The target is the endoribonuclease YbeY from the Terrabacteria group, possibly a single domain of it.

Target sequence: MKQMENSFVEINRKFLNIIKPQIIKNCAMASLDIGSKSKCKETISISVITKSKMVELNKQFLQENHPTDVLAFPYSENWFFGRPVKNTKRDGEQKNHLGDIFLCFPIVEEQSKTLNTGLNLEINIMVAHGTLHLLGYDHETSDDQKEMIEKTVEIIKHLKLDHIKAKLSLEKRNE

Starting nanobody, numbered sequentially along the chain: DVQLQASGGGSVQAGGSLRLSCVASQNLSYGMSLGWYRQVPGSQRERVALILPDFKLYAGSVEGRFTISRDNAKNSIYLQMNNLKPEDSAVYYCRAALRYDYWGQGTQVTVSS

Predicted starting complex, target first:
């Protein structure tokens, strides 16, 4: 029996009949395991929110007046492409907190239709994307983008989802 | 390291109110992710409320009844619980997370019909 979980998922009740928390939790755990190049016991928090709440977040933290699909708040600058930059020791009961991820469900749903990925695949891509950002991945250069796509596809394949469709879609996106 | 001490739990009749408090041993950083969680035996711990500096988010089952707040001068996090229901009975844990994930020891809330 686990004493503590690595991920905490909260879904706005409007979406609970559409998305089960376990789907997001499974993706977050796979993303932490696959995205980290060392054993990762870090925690993350994932909230599935409305468009109005995402607008509120963007106004307060990024001074933008429109929502986005996913927003990740890293609380540690000590990660670089899946590796901790500093060697920090933790006891067995206390975990580092990587950060918080906010998913705007209405935008992710719209994206799944526009990108023809389907809702389930698109949600998993967005959770993986947010988690990899917390682990210090980015897409500033083409090599960085390629590494992030490869990790995302690896996560999707591990979850037994359509990783071929995911790879083709991710290679076309301008993110 | 941050130590969190939760208090304010107890027994109350349905419709009543309780105020939970969580005192940190050190200053709570402006950017910390602060929250209250609850757990019924045999279930996973679930988030009840989250507070960032000016942003608050609540579980649907408590929205409109519970209010999370912080008092940086007292290094404290609060959960005001109004119109309590038997379904709110649980052990409540406060959480503070930035670089590390800190949890309070829990305080029992019992709501009787």
């Amino acid at each position: 029996m686990k004493q503590m979980e690595n991920s905490f998922v909260e879904i706005n009740r409007k979406f609970l009949n559409i998305i089960k928390p376990q789907i997001i939790k499974n993706c977050a755990m796979a993303s932490l395991d696959i995205g980290s190049k060392s054993k990762c016991k870090e925690t993350i928090s994932i909230s599935v929110i409305t468009k109005s709440k995402m607008v509120e977040l963007n106004k307060q933290f990024l001074q933008e007046n429109h929502p986005t699909d996913v927003l990740a708040f890293p609380y540690s600058e000590n990660w670089f492409f899946g590796r901790p930059v500093k060697n920090t020791k933790r006891d067995g009961e206390q975990k580092n907190h990587l950060g918080d991820i906010f998913l705007c469900f209405p935008i992710v749903e719209e994206q799944s239709k526009t990108l023809n990925t389907g809702l389930n695949l698109e949600i998993n891509i967005m959770v993986a994307h947010g988690t990899l950002h917390l682990l210090g991945y980015d897409h500033e250069t083409s090599d960085d983008q390629k590494e992030m796509i490869e990790k995302t596809v690896e996560i999707i394949k591990h979850l037994k989802l359509d990783h071929i469709k995911a790879k083709l879609s991710l290679e076309k996106r301008n993110e | 390291d941050v130590q969190l001490q939760a208090s304010g739990g107890g027994s109350v009749q349905a419709g009543g109110s309780l105020r939970l408090s969580c005192v940190a041993s050190q200053n709570l950083s402006y950017g910390m992710s602060l929250g209250w969680y609850r757990q019924v035996p045999g279930s996973q711990r679930e988030r009840v409320a989250l507070i960032l500096p000016d942003f608050k988010l609540y579980a649907g089952s408590v929205e409109g009844r519970f209010t999370i707040s912080r008092d940086n001068a007292k290094n404290s996090i609060y959960l005001q619980m109004n119109n309590l229901k038997p379904e709110d009975s649980a052990v409540y844990y406060c959480r503070a997370a930035l670089r590390y994930d800190y949890w309070g020891q829990g305080t029992q809330v019992t709501v009787s019909s």

All structures and binding changes described here are computational predictions, not experimental observations.

The first step, Pro53→Arg in the binder's CDR2, increases predicted affinity. Proline rests against Phe61 on a target helix, and arginine keeps that contact. Its long side chain may cover the aromatic ring better, or losing proline may relax the loop, but the contacts do not settle the cause. The Arg53 design becomes the incumbent, the best so far and the basis for further mutation.

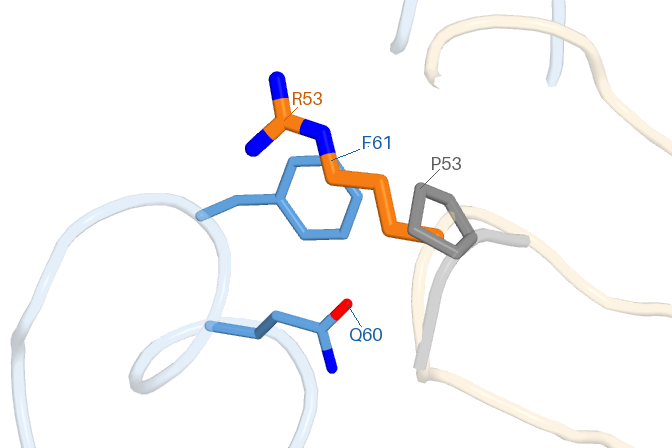
Pro53→Arg beside the target's Gln60 and Phe61, with the old side chain in gray, the new one in orange and target residues in blue. Throughout, dashed lines are the polar contacts of just the one model drawn; the description keeps to bonds found in a majority of the models.

Arg99→Phe, in CDR3, reduces predicted binding. Both residues make a backbone-to-backbone hydrogen bond with the target's His97, and phenylalanine adds packing against the target's loop residues Tyr75 and Ser76. The contacts alone therefore do not explain the loss, although a bulky hydrophobic ring may suit this partly polar loop poorly. Arg99 stays.

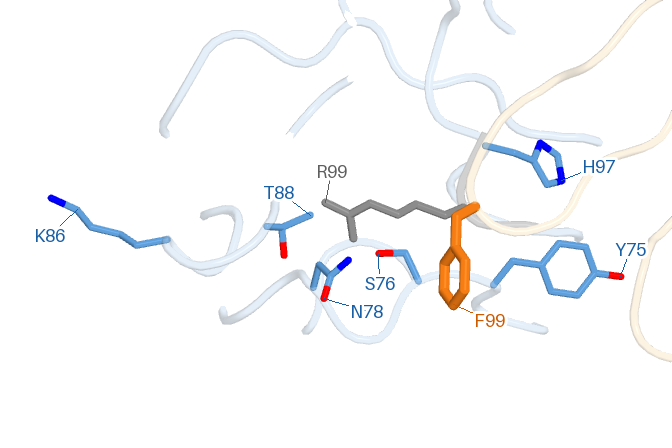
Arg99→Phe among the target's Tyr75, Ser76, Asn78 and His97.

With Asp54→Tyr in CDR2, predicted affinity decreases sharply. The backbone of Asp54 hydrogen-bonds to the target's Gln60, whereas the tyrosine variant cannot be placed reliably on the target. A large aromatic side chain may disturb the turn that presents CDR2 to the helix, though there is no trustworthy structure to check this against. The mutation is dropped.

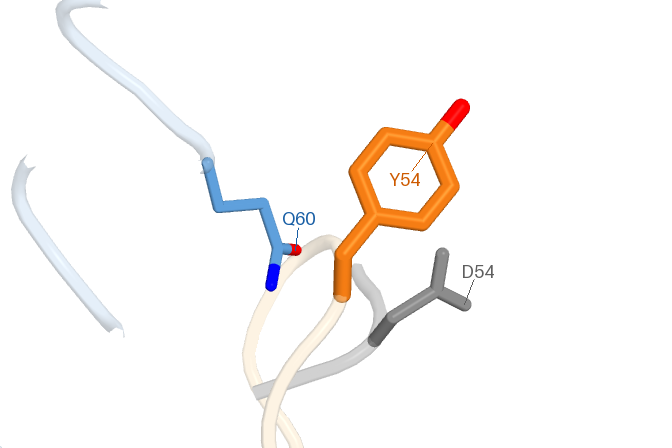
Asp54→Tyr near the target's Gln60, with the variant overlaid on the earlier design's pose.

The next step, Tyr102→Asn at the end of CDR3, ranks lower. Tyrosine lies against Gln94 in a target loop, while the shorter asparagine finds no lasting partner, and the binder shifts. The binder's Met32 and Leu98 gain contacts, but its Ser33 leaves the target's Tyr75, its Arg47 loses a hydrogen bond to the target's Ser45, and its Leu50 comes off the target's Phe102. The tyrosine may help hold the overall orientation, and the incumbent keeps it.

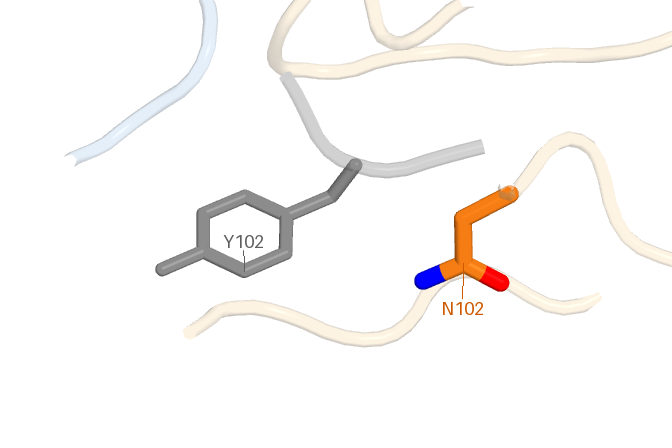
Tyr102→Asn, with the old binder overlaid on the new pose and no target residue near enough to draw.

Ser33→Glu in CDR1, Leu52→Gln in CDR2 and Leu98→Ile in CDR3 are together predicted to be severely damaging. In the incumbent, all three positions touch the target's Tyr75. Ser33 also hydrogen-bonds to the target's Asp100, and Leu52 sits against the target's Phe61 and Phe102. The variant has no dependable binding pose. Placing an acid beside an aspartate and a polar amide among aromatic rings are both plausible causes, but this step cannot apportion the blame. None of the mutations is kept.

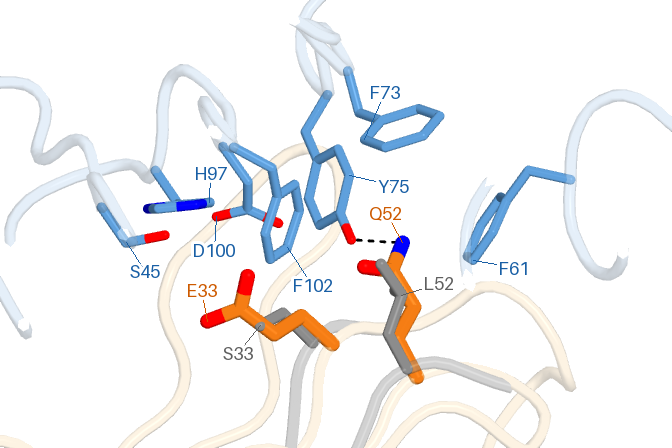
Leu52→Gln and Ser33→Glu, with the target's Phe61, Phe73, Tyr75, Asp100 and Phe102.

Predicted binding is essentially unchanged by Tyr100→Arg in CDR3. Tyrosine lies along the target's Arg90, Gln94 and Asn96. Arginine retains only the Asn96 contact and adds a hydrogen bond to the backbone of the target's Lys89. Nearby, the binder's Asp101 gains packing on the target's Lys95, while its Tyr102 loses Gln94. These exchanges appear to cancel, and the incumbent stands.

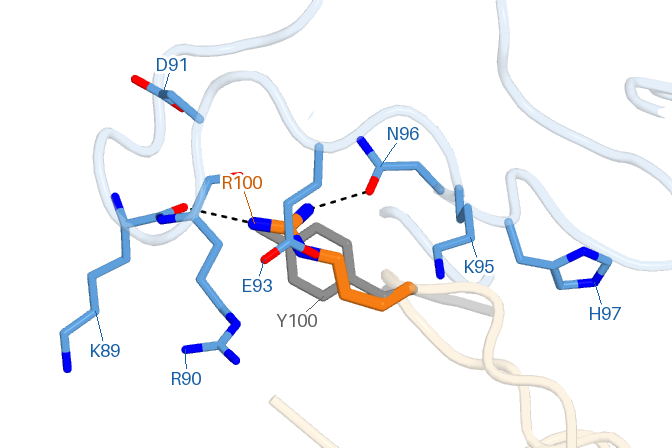
Tyr100→Arg beside the target loop containing Lys89, Arg90 and Asn96.

Leu98→Gly, also in CDR3, increases predicted affinity greatly. Leucine packs against the target's Tyr75, whereas glycine only grazes Tyr75 and His97. The binder's Arg95 switches its hydrogen bond from the target's His97 to Ser45, which the binder's Arg47 gives up, and the binder's Leu50 loses the target's Phe102. Since packing is lost, the gain may come from relieved crowding or from a backbone shape that glycine adopts more easily. This design becomes the incumbent.

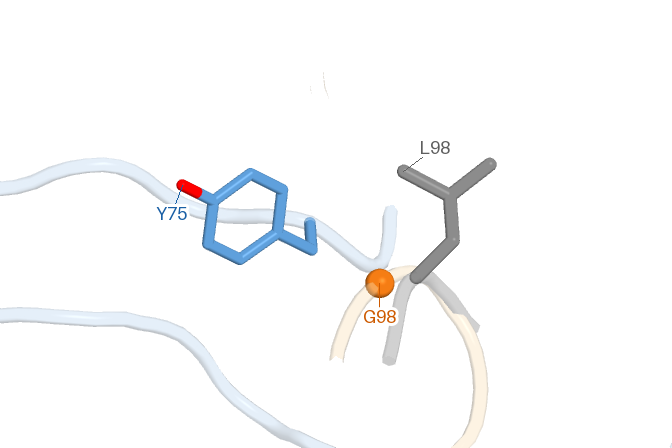
Leu98→Gly next to the target's Tyr75.

The combination of Gly31→Leu in CDR1, Asp54→Glu in CDR2 and Arg99→Ser in CDR3 is predicted to be advantageous. Gly31 only brushes the target's Tyr75, and leucine lightly touches both Tyr75 and Phe61. Asp54 has by now only a faint contact with the target's Gln60, and Glu54 restores the backbone hydrogen bond. Ser99 preserves the backbone pairing with the target's His97. The binder's Arg53 also gains packing on Gln60, while its framework Gln44 loses a hydrogen bond to the target's Lys25. A closer fit to the helix could account for the gain, but no single mutation can be credited. All three are carried forward.

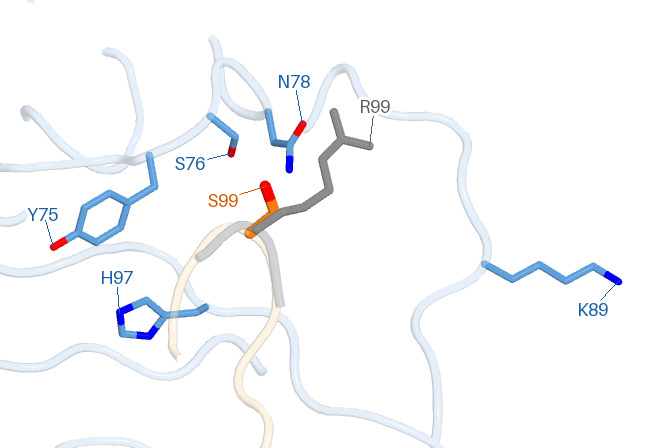
Arg99→Ser, with the target's Tyr75, Ser76, Asn78 and His97.

A variant with Leu31→Phe, Ser33→Val and Glu54→Ser ranks far lower. Phe31 loses leucine's light contacts. Val33 still meets the target's Tyr75 but has no hydroxyl to bond with the target's Asp100. Ser54 keeps the backbone hydrogen bond to the target's Gln60 and adds another. A few contacts form elsewhere, but the binder's Leu57 comes off the target's Phe102 and its Arg95 off the target's Phe8. Leaving Asp100 without its partner is a plausible cost, though that change is not isolated. The incumbent is retained.

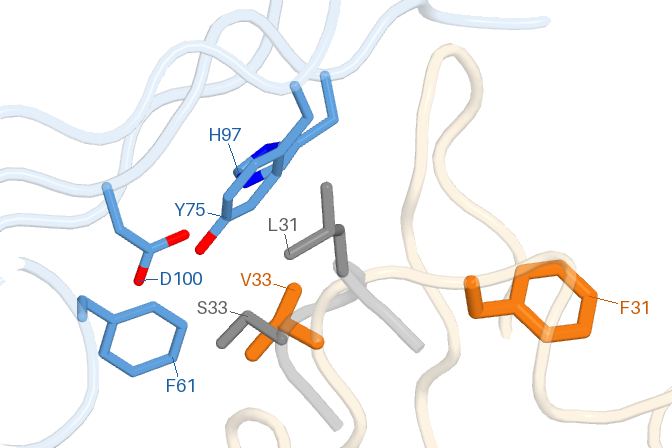
Ser33→Val and Leu31→Phe near the target's Phe61, Tyr75, His97 and Asp100.

Ser99→Asn is predicted to be tolerated, with no clear gain. The backbone pairing with the target's His97 persists, and the amide adds hydrogen bonds to the target's Ser76 and Asn78. Such bonds may do little more than replace those the groups would make with water. Ser99 stays.

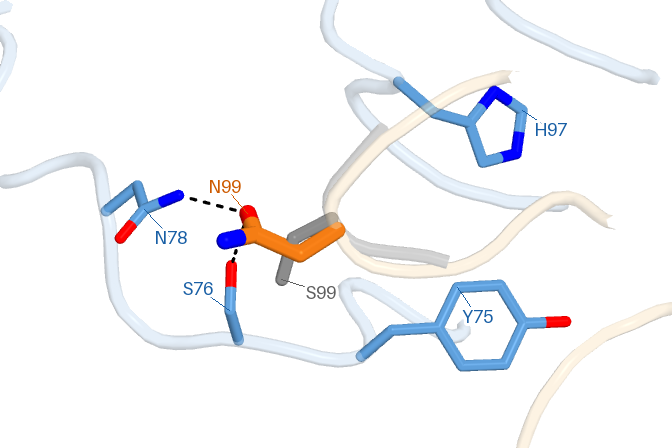
Ser99→Asn facing the target's Tyr75, Ser76, Asn78 and His97.

Phe55→Asn in CDR2 strongly reduces predicted binding. The phenylalanine ring nestles against the target's helical Lys53, Glu56 and Leu57 and against its Phe102 on a strand. With asparagine, no reliable pose emerges. A small polar side chain presumably cannot cover this surface, which includes the aliphatic stems of the charged residues. Phe55 is kept as a likely hydrophobic anchor.

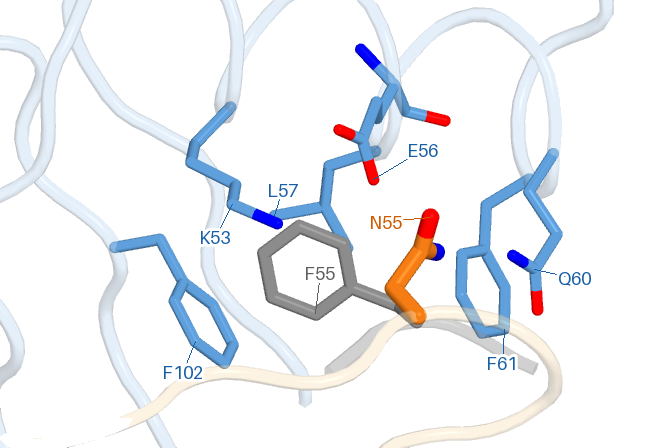
Phe55→Asn among the target's Lys53, Glu56, Leu57 and Phe102, with the variant overlaid on the earlier design's pose.

When Ser33→Glu is made alone, predicted affinity decreases. Glutamate still touches the target's Tyr75, but the hydrogen bond to the target's Asp100 gives way to two negative charges close together. Despite gains elsewhere, the binder's Leu52, Arg53 and Ser99 lose their contacts with the target's Phe73, Gln60 and His97, respectively. Along with the valine variant, this suggests that the site prefers a small hydrogen-bond donor. The incumbent keeps serine.

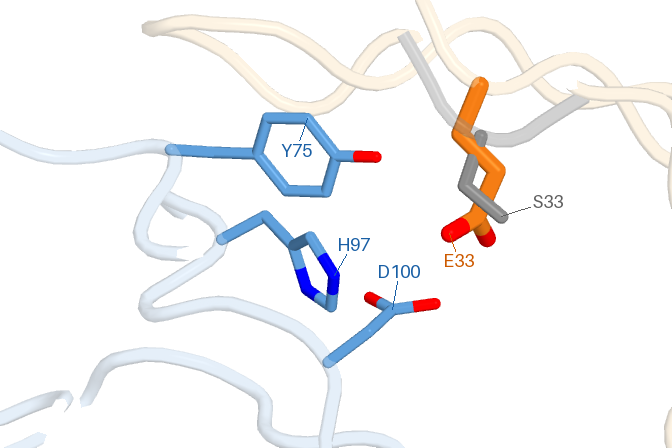
Ser33→Glu beside the target's Tyr75, His97 and Asp100.

Tyr30→Leu in CDR1 leaves predicted binding about the same. Neither residue makes a persistent contact with the target, which probably explains the indifference. Hydrogen bonds appear from the binder's Asp1 to the target's Gln94 and from its Gln44 to the target's Lys25, without evident benefit. The mutation is not adopted.

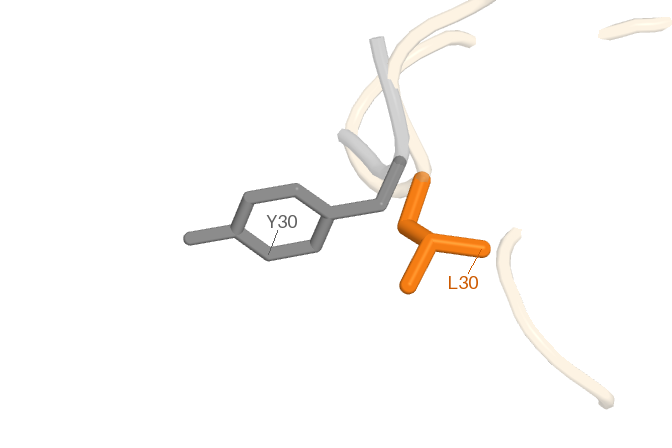
Tyr30→Leu, with no target residue within drawing distance.

Tyr100→Leu is likewise predicted to be neutral. Tyrosine contacts the target's Gln94 and Asn96, while leucine contacts Arg90 and Asn96. Aromatic, basic and aliphatic side chains have all reached Asn96 and fared similarly, so this loop seems undemanding about the chemistry at binder position 100. Tyrosine remains.

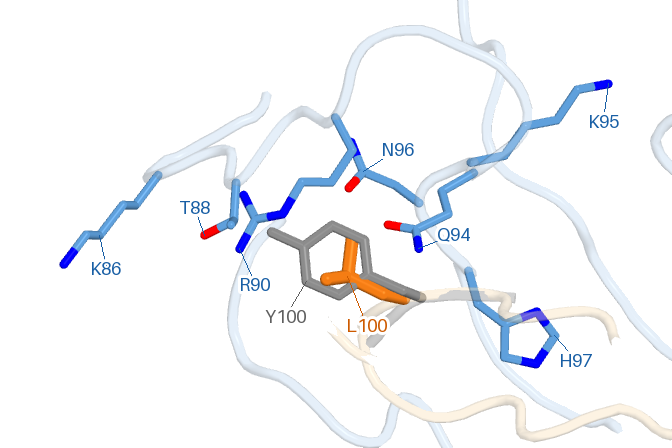
Tyr100→Leu against the target's Arg90, Gln94 and Asn96.

With Leu31→Met, Arg95→Lys and Ser99→Asp together, predicted affinity falls steeply. Met31 loses leucine's slight hold on the target's Phe61 and Tyr75. In CDR3, Arg95 packs against the target's Phe8 and hydrogen-bonds to its Ser45, whereas lysine only skims Phe8 and His97. Asp99 loses the backbone pairing with His97. Some packing is gained elsewhere, but CDR2 also loosens, as the binder's Arg53 and Glu54 release the target's Gln60 and its Leu57 releases the target's Phe102. Lysine's lack of a flat guanidinium group may matter, but the individual effects cannot be separated. The incumbent stands.

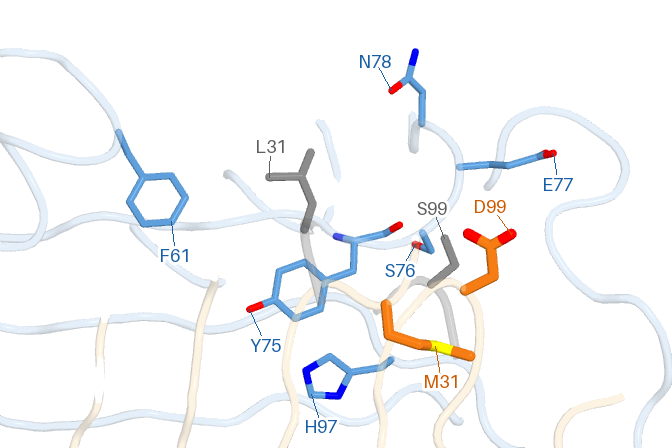
Ser99→Asp and Leu31→Met, with the target's Phe61, Tyr75, Ser76, Asn78 and His97.

The best design overall carries Gly31→Leu, Pro53→Arg, Asp54→Glu, Leu98→Gly and Arg99→Ser. It ranks far higher than the starting nanobody, and its interface is predicted with confidence.

Final sequence: DVQLQASGGGSVQAGGSLRLSCVASQNLSYLMSLGWYRQVPGSQRERVALILREFKLYAGSVEGRFTISRDNAKNSIYLQMNNLKPEDSAVYYCRAAGSYDYWGQGTQVTVSS

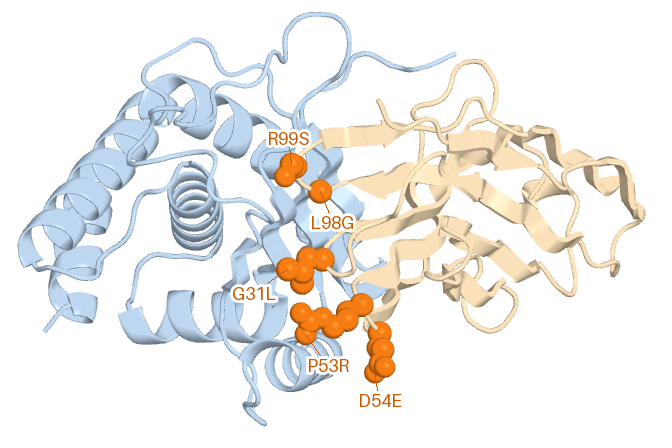
The final complex, with the target in pale blue, the binder in pale orange and side chains that differ from the start as orange spheres.

Against this target, the predictions favor a CDR2 that covers the helix from Lys53 to Phe61 and the neighboring Phe102 with hydrophobic side chains. The binder's Phe55 has the clearest support, with its Leu52 and Leu57 packing alongside. Arginine is preferred to proline at binder position 53, and glutamate fits at 54, where the backbone bonds to the target's Gln60. In CDR1, a small donor, Ser33, suits the target's Asp100.

In CDR3, the predictions favor glycine over leucine at 98 and tyrosine over asparagine at 102. Serine and asparagine serve equally at 99, pairing through the backbone with the target's His97. The binder's Arg95, Asp101 and framework Arg47 and Trp103 contact the target's strands, although none is tested alone. Binder positions 30 and 100 accept the substitutions tried.

The predictions disfavor an acid at binder position 33, a bulky aromatic residue at 54 or 99, and a small polar residue at 55. Added contacts do not reliably improve predicted binding, and the largest gain from a single mutation comes from removing a side chain.